User: The target is UPF0102 protein AA637_01810 from Cyanobacterium, possibly just one domain of it: MITLGELGEKIVSTWLEPQNYQILHHRWHCRWGEIDLIALDSNNSELVFIEVKTRKPQNWDQNGLEALNINKQKKIYTTAQIFLSKNPLWQNYNCRFDLILSTYIIRKNNSNQGSIKILNSNQIMYKNHIFTIKDHLKNVL

The starting binder is a nanobody: QVQLQESGGGLVQPGGSLRLSCAASGTILKYYPNGWYRQAPGKERELVASISIDGWANYAESVEGRFTISRDNVKNTLYLQMNSLKPEDTAMYYCRDRVRQSWGQGTQVTVSS

In silico complex, binder last:
Amino acid sequence: MITLGELGEKIVSTWLEPQNYQILHHRWHCRWGEIDLIALDSNNSELVFIEVKTRKPQNWDQNGLEALNINKQKKIYTTAQIFLSKNPLWQNYNCRFDLILSTYIIRKNNSNQGSIKILNSNQIMYKNHIFTIKDHLKNVL
Amino acid sequence: QVQLQESGGGLVQPGGSLRLSCAASGTILKYYPNGWYRQAPGKERELVASISIDGWANYAESVEGRFTISRDNVKNTLYLQMNSLKPEDTAMYYCRDRVRQSWGQGTQVTVSS
């Protein structure tokens, strides 16, 4: 069973691909941490390290930037440095760190059997979940 | 020099299946994200399916659940398994190394009764 976090990451990747992002890795990890998505933003040739946060609408207790606390920021930085040291192909790219925030609601009637359906520019349905991309915060670190 | 050779297209009835292949030379597919694109007459090329370096796949909404992208790193070949084909899937299909790009010749898929 896919977790809500994994589902959110899949939804975000589906939302990013039409915007000329190319997903390089999902949940790339090393001893020091994990990065939810690593992508190439082909619009400006930047390597993007992406953290995805998915919450119910009523469970947002802070603005988007507070979802990425200082300890998480340190782990993301360290993990990105390790990634670059191990992947010479990507070492010369300009890099940035993004935070993508989504919310979801659950519909009682399940009319979508196991496929991702794009509803509009920021809403995506999977099974009985409707996700809304709340914010794409670029260069947050 | 990068060369990508698509094959496996053809004429098929609605509901049928085809498997497309993309043999690559001059590049090693596993080092880059790869994708299948299609272009129907009078339309722009669109991304149909993509696969990340670590093998994680994404699909266009119109094909999700029916198409499967895969990569054989030993044969250096990208595949697209197409099931439950519909007339709207009729197009020229192209594979692409999504970073170091050139386009191949494509392979025609035609779905009609």

Where do they meet?

Advisor: The binder's CDR2 lies along the target's I23–H26 strand and reaches K10, S13 and E17 on a helix. CDR1 touches target L24 and L89, and CDR3 meets target E17 and Q22. Numbering is sequential along each chain, not by an antibody scheme. All structures and binding changes here are computed predictions, not measurements.

User: The first round is W56F. Binder W56, in CDR2, rests against target K10, S13, I23, H26 and L37. Is predicted binding better or worse?

Advisor: Much worse. The variant has no reliable pose, so its contacts are unknown. Phenylalanine probably cannot span helix and strand as the larger indole does. The starting design remains the current lead.

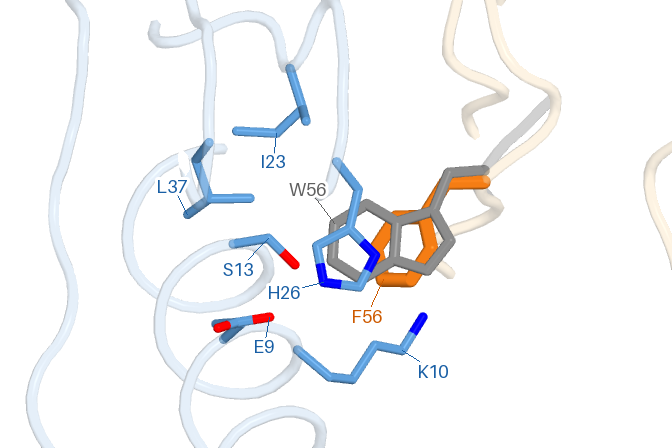
W56F, with the old side chain gray, the new one orange, and target residues including K10, I23 and H26 blue. Dashes in these pictures mark polar contacts in a single prediction; some don't hold up in repeat predictions, and the text doesn't count them.

User: CDR1's P33 sits against target L24. Is predicted binding lower or higher after P33H?

Advisor: Far lower, with no dependable pose. Proline may both stiffen the loop and offer the leucine a compact nonpolar surface, which histidine would not.

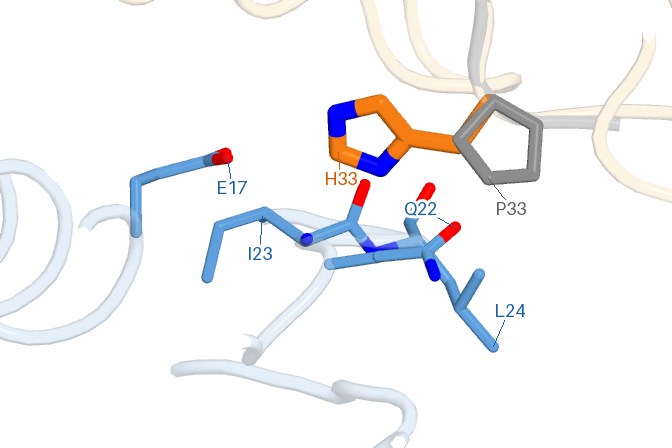
P33H overlaid on the lead's pose, near target Q22 and L24.

User: In CDR2, D54 touches target H25 and hydrogen-bonds to the H26 backbone, while A57's backbone bonds to target K10. Does predicted binding rise after D54A/A57L?

Advisor: No, it falls sharply, and the pose is uncertain. Alanine cannot make aspartate's side-chain hydrogen bond, and leucine adds bulk, but either could be responsible.

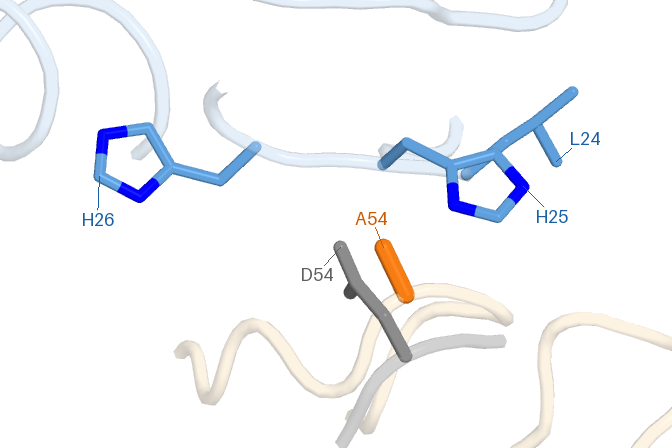
D54A overlaid on the lead's pose, near target L24, H25 and H26.

User: Would I regret ordering D54F, which changes only that aspartate by target H25 and H26?

Advisor: Probably; predicted binding gets much worse, and no clear pose emerges. An aromatic ring likely cannot make up for the lost bond to the target backbone.

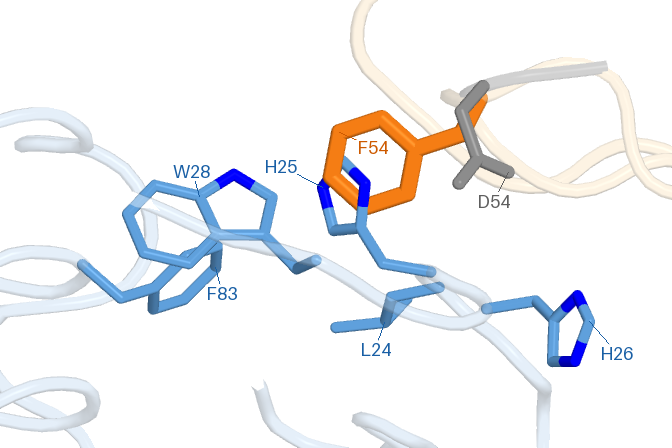
D54F overlaid on the lead's pose, near target H25, H26, W28 and F83.

User: Claim: D54N, at the same contact with target H25 and H26, binds better than the current lead. Agree or disagree?

Advisor: Disagree; it is predicted to bind far worse, without a settled pose. Asparagine has a similar shape and can accept a hydrogen bond, so aspartate's charge, or its second oxygen, seems to matter.

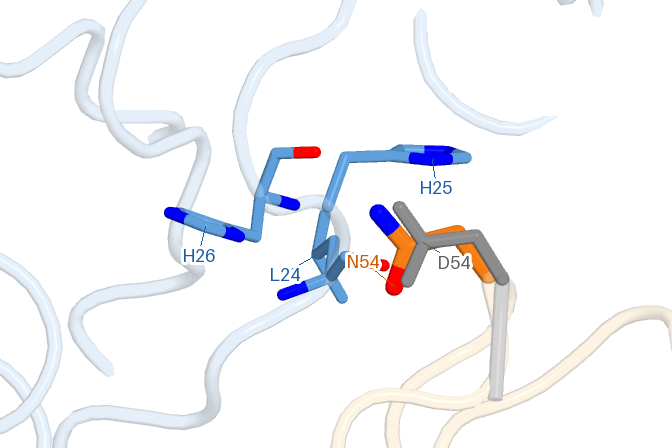
D54N overlaid on the lead's pose, near target L24, H25 and H26.

User: I'm considering W56Y, replacing the tryptophan between the target's K10 helix and I23 strand. Better or worse?

Advisor: Predicted binding drops steeply, and the placement is unreliable. Neither single-ring aromatic stands in for tryptophan, suggesting that this patch needs the indole's breadth or its NH group.

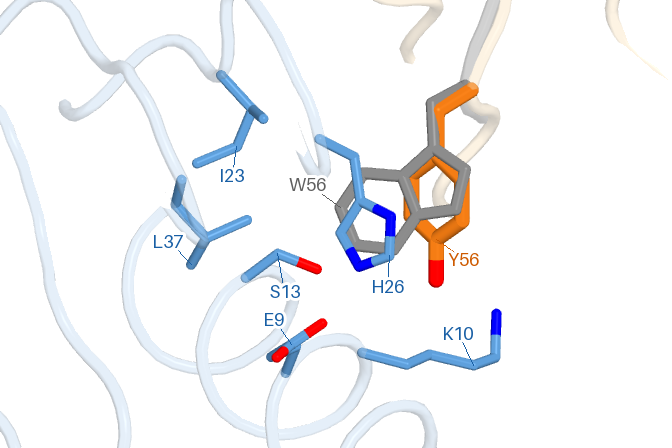
W56Y near target K10, S13, I23, H26 and L37.

User: CDR2's S50 hydrogen-bonds to target E17, and D54 to the target's H26 backbone. Lower or higher after S50R/D54R?

Advisor: Much lower in the prediction, with no trustworthy pose. Arginine could in principle pair with E17, but two long cations may not fit where short side chains sat. Losing D54 might be enough by itself.

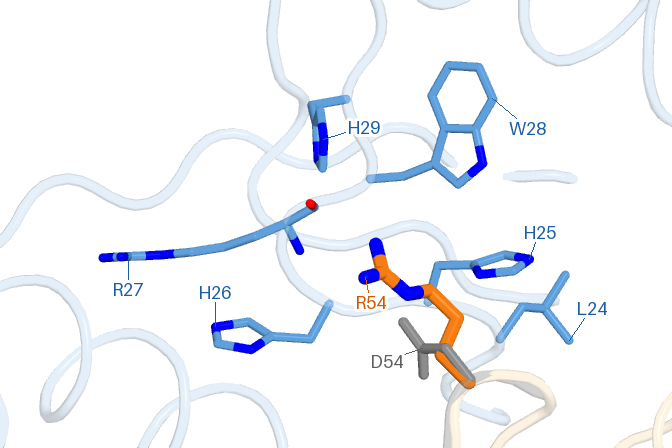
D54R overlaid on the lead's pose, near target H25 through H29.

User: CDR2's S52 lies against target I23 and L24, while CDR3's V99 only grazes target Q22, L40, W90 and Y93. Does binding rise after S52T/V99H?

Advisor: No, it is predicted to fall a long way, and the pose is unresolved. Threonine's methyl could crowd the strand, or histidine could suit the largely nonpolar patch poorly. This round cannot separate them.

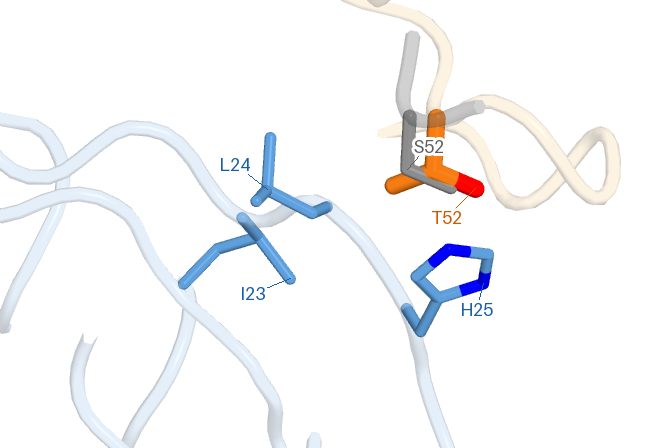
S52T near target I23, L24 and H25.

User: S50 bonds to target E17. CDR2's I53 pairs backbones with target L24 and nestles against L24, H25 and W90. Would I regret S50R/I53L?

Advisor: Probably; expected binding is far worse, with no firm pose. Arginine may be too long, or leucine's different branching may spoil the fit. Neither is tested alone.

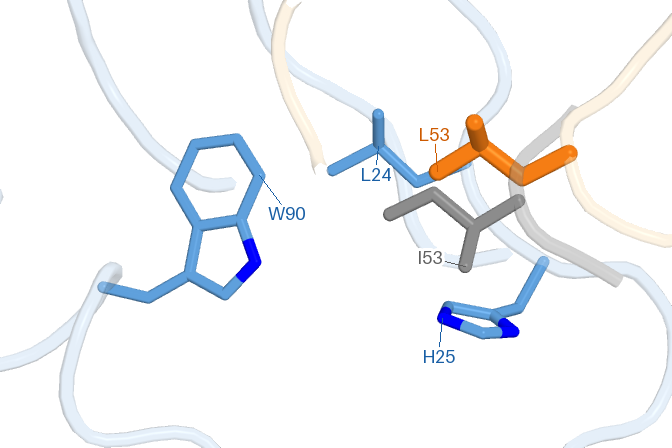
I53L near target L24, H25 and W90.

User: Claim: S50T, changing just the serine bonded to target E17, beats the current lead. Agree?

Advisor: Disagree; it is predicted to bind worse, though the drop is smaller than the earlier ones. Its pose is also uncertain. Threonine keeps a hydroxyl, so the added methyl suggests tight space, consistent with the arginine variants.

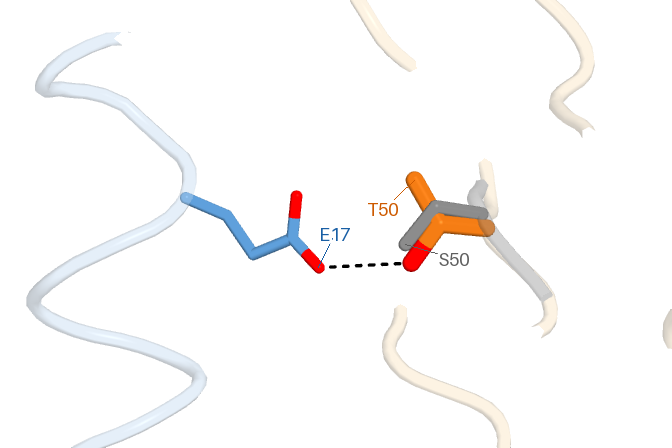
S50T near target E17.

User: CDR3's R100 has no consistent contact with the target. Does R100H bind better or worse?

Advisor: Better; predicted binding improves, and this variant becomes the current lead. H100 makes no lasting contact either, so the interface does not explain the gain. An indirect effect on loop shape or charge is possible.

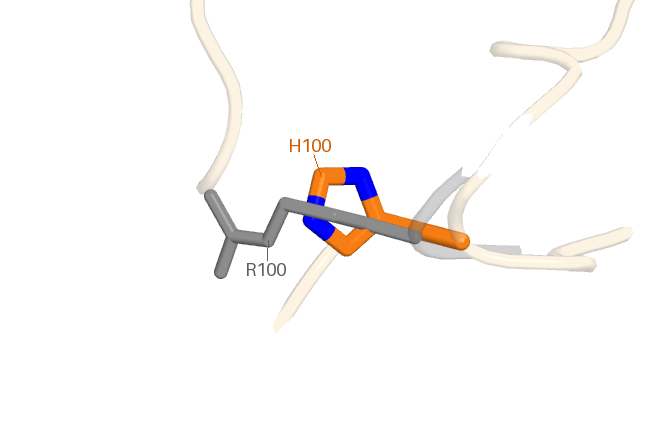
R100H, with no target residue close enough to draw.

User: CDR1's Y31 leans on target L89. Is binding lower or higher after Y31D?

Advisor: Higher, according to the prediction, so the current lead now carries Y31D/R100H. D31 still touches L89. Aspartate is no natural partner for leucine, so the benefit may come from its charge or its influence on CDR1.

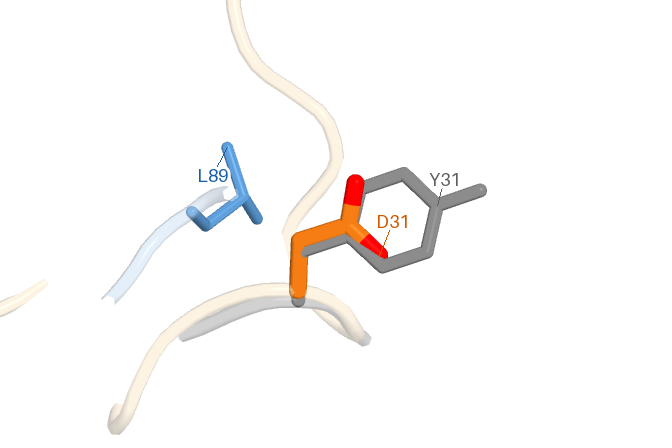
Y31D near target L89.

User: On this lead, D54 still touches target H25 and bonds to the H26 backbone. Does binding rise with D54F here?

Advisor: No, predicted binding again falls sharply, with no reliable pose. The gains elsewhere apparently do not cover the loss of this hydrogen bond.

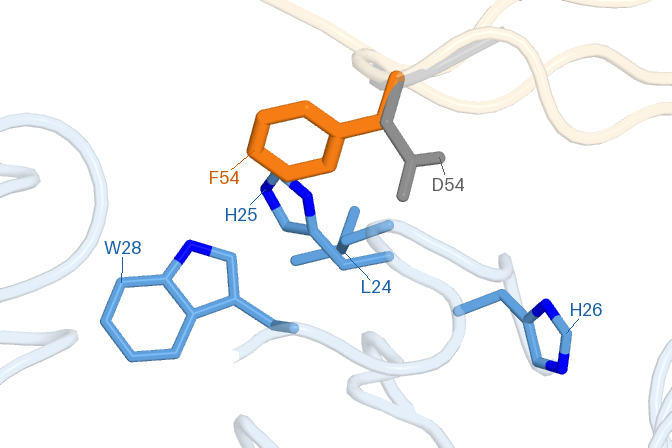
D54F overlaid on the lead's pose, near target H25, H26 and W28.

User: In the current lead, CDR1's Y32 rests on target W90. Would I regret Y32F?

Advisor: Probably; predicted binding is much worse. F32 still rests on W90, so the contacts give no explanation. Only the hydroxyl is gone, and it may help position the loop.

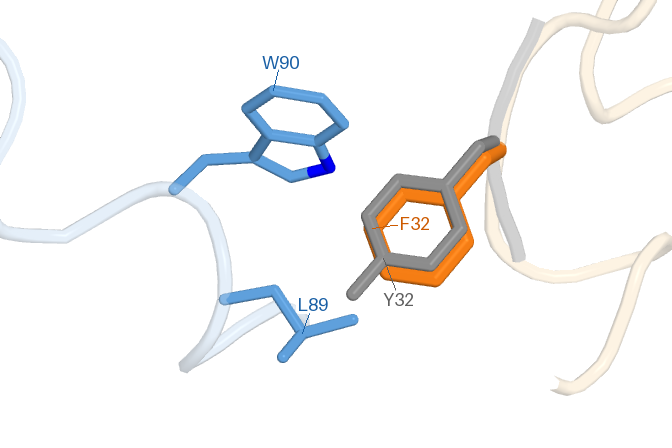
Y32F near target L89 and W90.

User: Claim: D54I, replacing the aspartate beside target H25 and H26, improves on the current lead. Agree?

Advisor: Disagree; it is expected to bind far worse, and its placement is unclear. Isoleucine has no side-chain hydrogen-bond acceptor. As with every replacement here, the missing carboxylate is the likely cause.

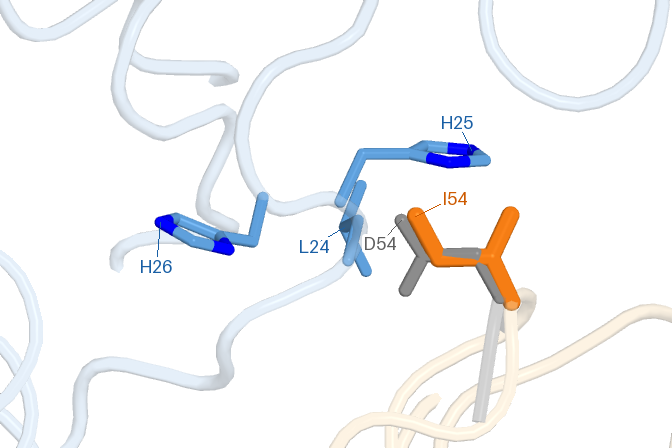
D54I overlaid on the lead's pose, near target L24, H25 and H26.

User: What about I53S, at the residue that pairs backbones with target L24 and also touches H25 and W90? Better or worse?

Advisor: Much worse in the prediction, with no dependable pose. Serine has the same backbone groups but little nonpolar surface, so isoleucine's packing probably holds that pairing in place.

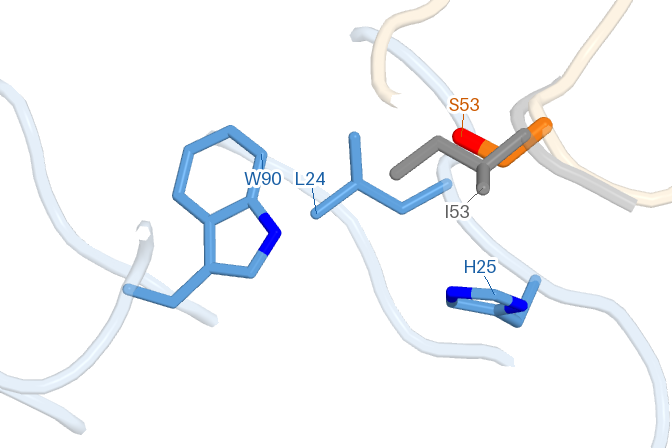
I53S near target L24, H25 and W90.

User: Binder D31 touches target L89. Lower or higher after D31S?

Advisor: Predicted binding is far lower, and the pose becomes uncertain. Simply being smaller than tyrosine seems insufficient, which points to aspartate's carboxylate, though the L89 contact does not show why.

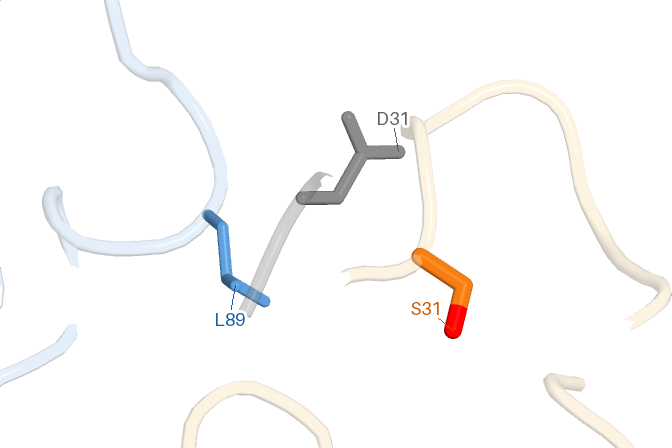
D31S near target L89.

User: CDR1's I28 has no regular target contact. CDR3's R98 forms a salt bridge with target E17, touches target Q22 and bonds to it through its own backbone. Does binding rise after I28D/R98S?

Advisor: Yes, it is predicted to rise, making this the current lead. D28 has no regular contact either, and S98 still touches Q22 but loses the salt bridge and hydrogen bond. The contacts do not account for the gain, and neither substitution can be credited alone.

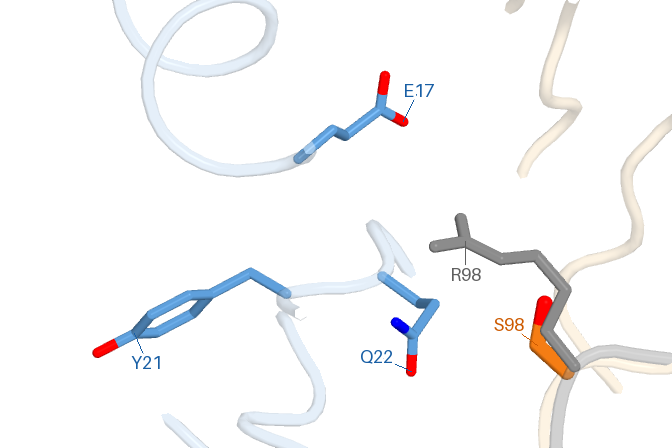
R98S near target E17, Y21 and Q22.

User: Which design is best overall?

Advisor: The I28D/Y31D/R98S/R100H variant, which has a confidently modelled interface and is predicted to bind far better than the start: QVQLQESGGGLVQPGGSLRLSCAASGTDLKDYPNGWYRQAPGKERELVASISIDGWANYAESVEGRFTISRDNVKNTLYLQMNSLKPEDTAMYYCRDSVHQSWGQGTQVTVSS

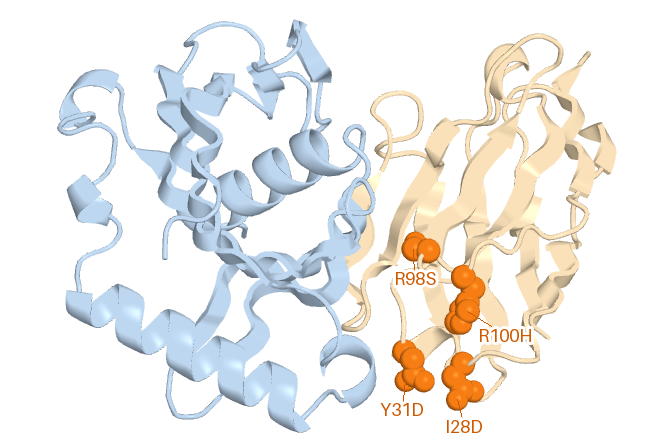
The final complex, with the target pale blue, the binder pale orange and the changed side chains as orange spheres.

User: So what does this target want from a binder?

Advisor: The predictions favor leaving the CDR2 core intact. That means a broad tryptophan at 56 between the target's helix and strand, aspartate at 54 for the target's H26 backbone, nonpolar isoleucine at 53 against target L24 and W90, and a small serine at 50 for target E17. Binder S52, A57 and N58 also make contact, but none is changed in isolation.

In CDR1, the predictions favor aspartate at 31, tyrosine at 32 and proline at 33. They argue against smaller rings at 56, any tested replacement at 54, serine at 53 or 31, and added bulk at 50. The gains come from CDR1 and CDR3, where R98's salt bridge appears dispensable, at least alongside I28D. Each gain makes the binder less positive, although charge as the cause remains an inference.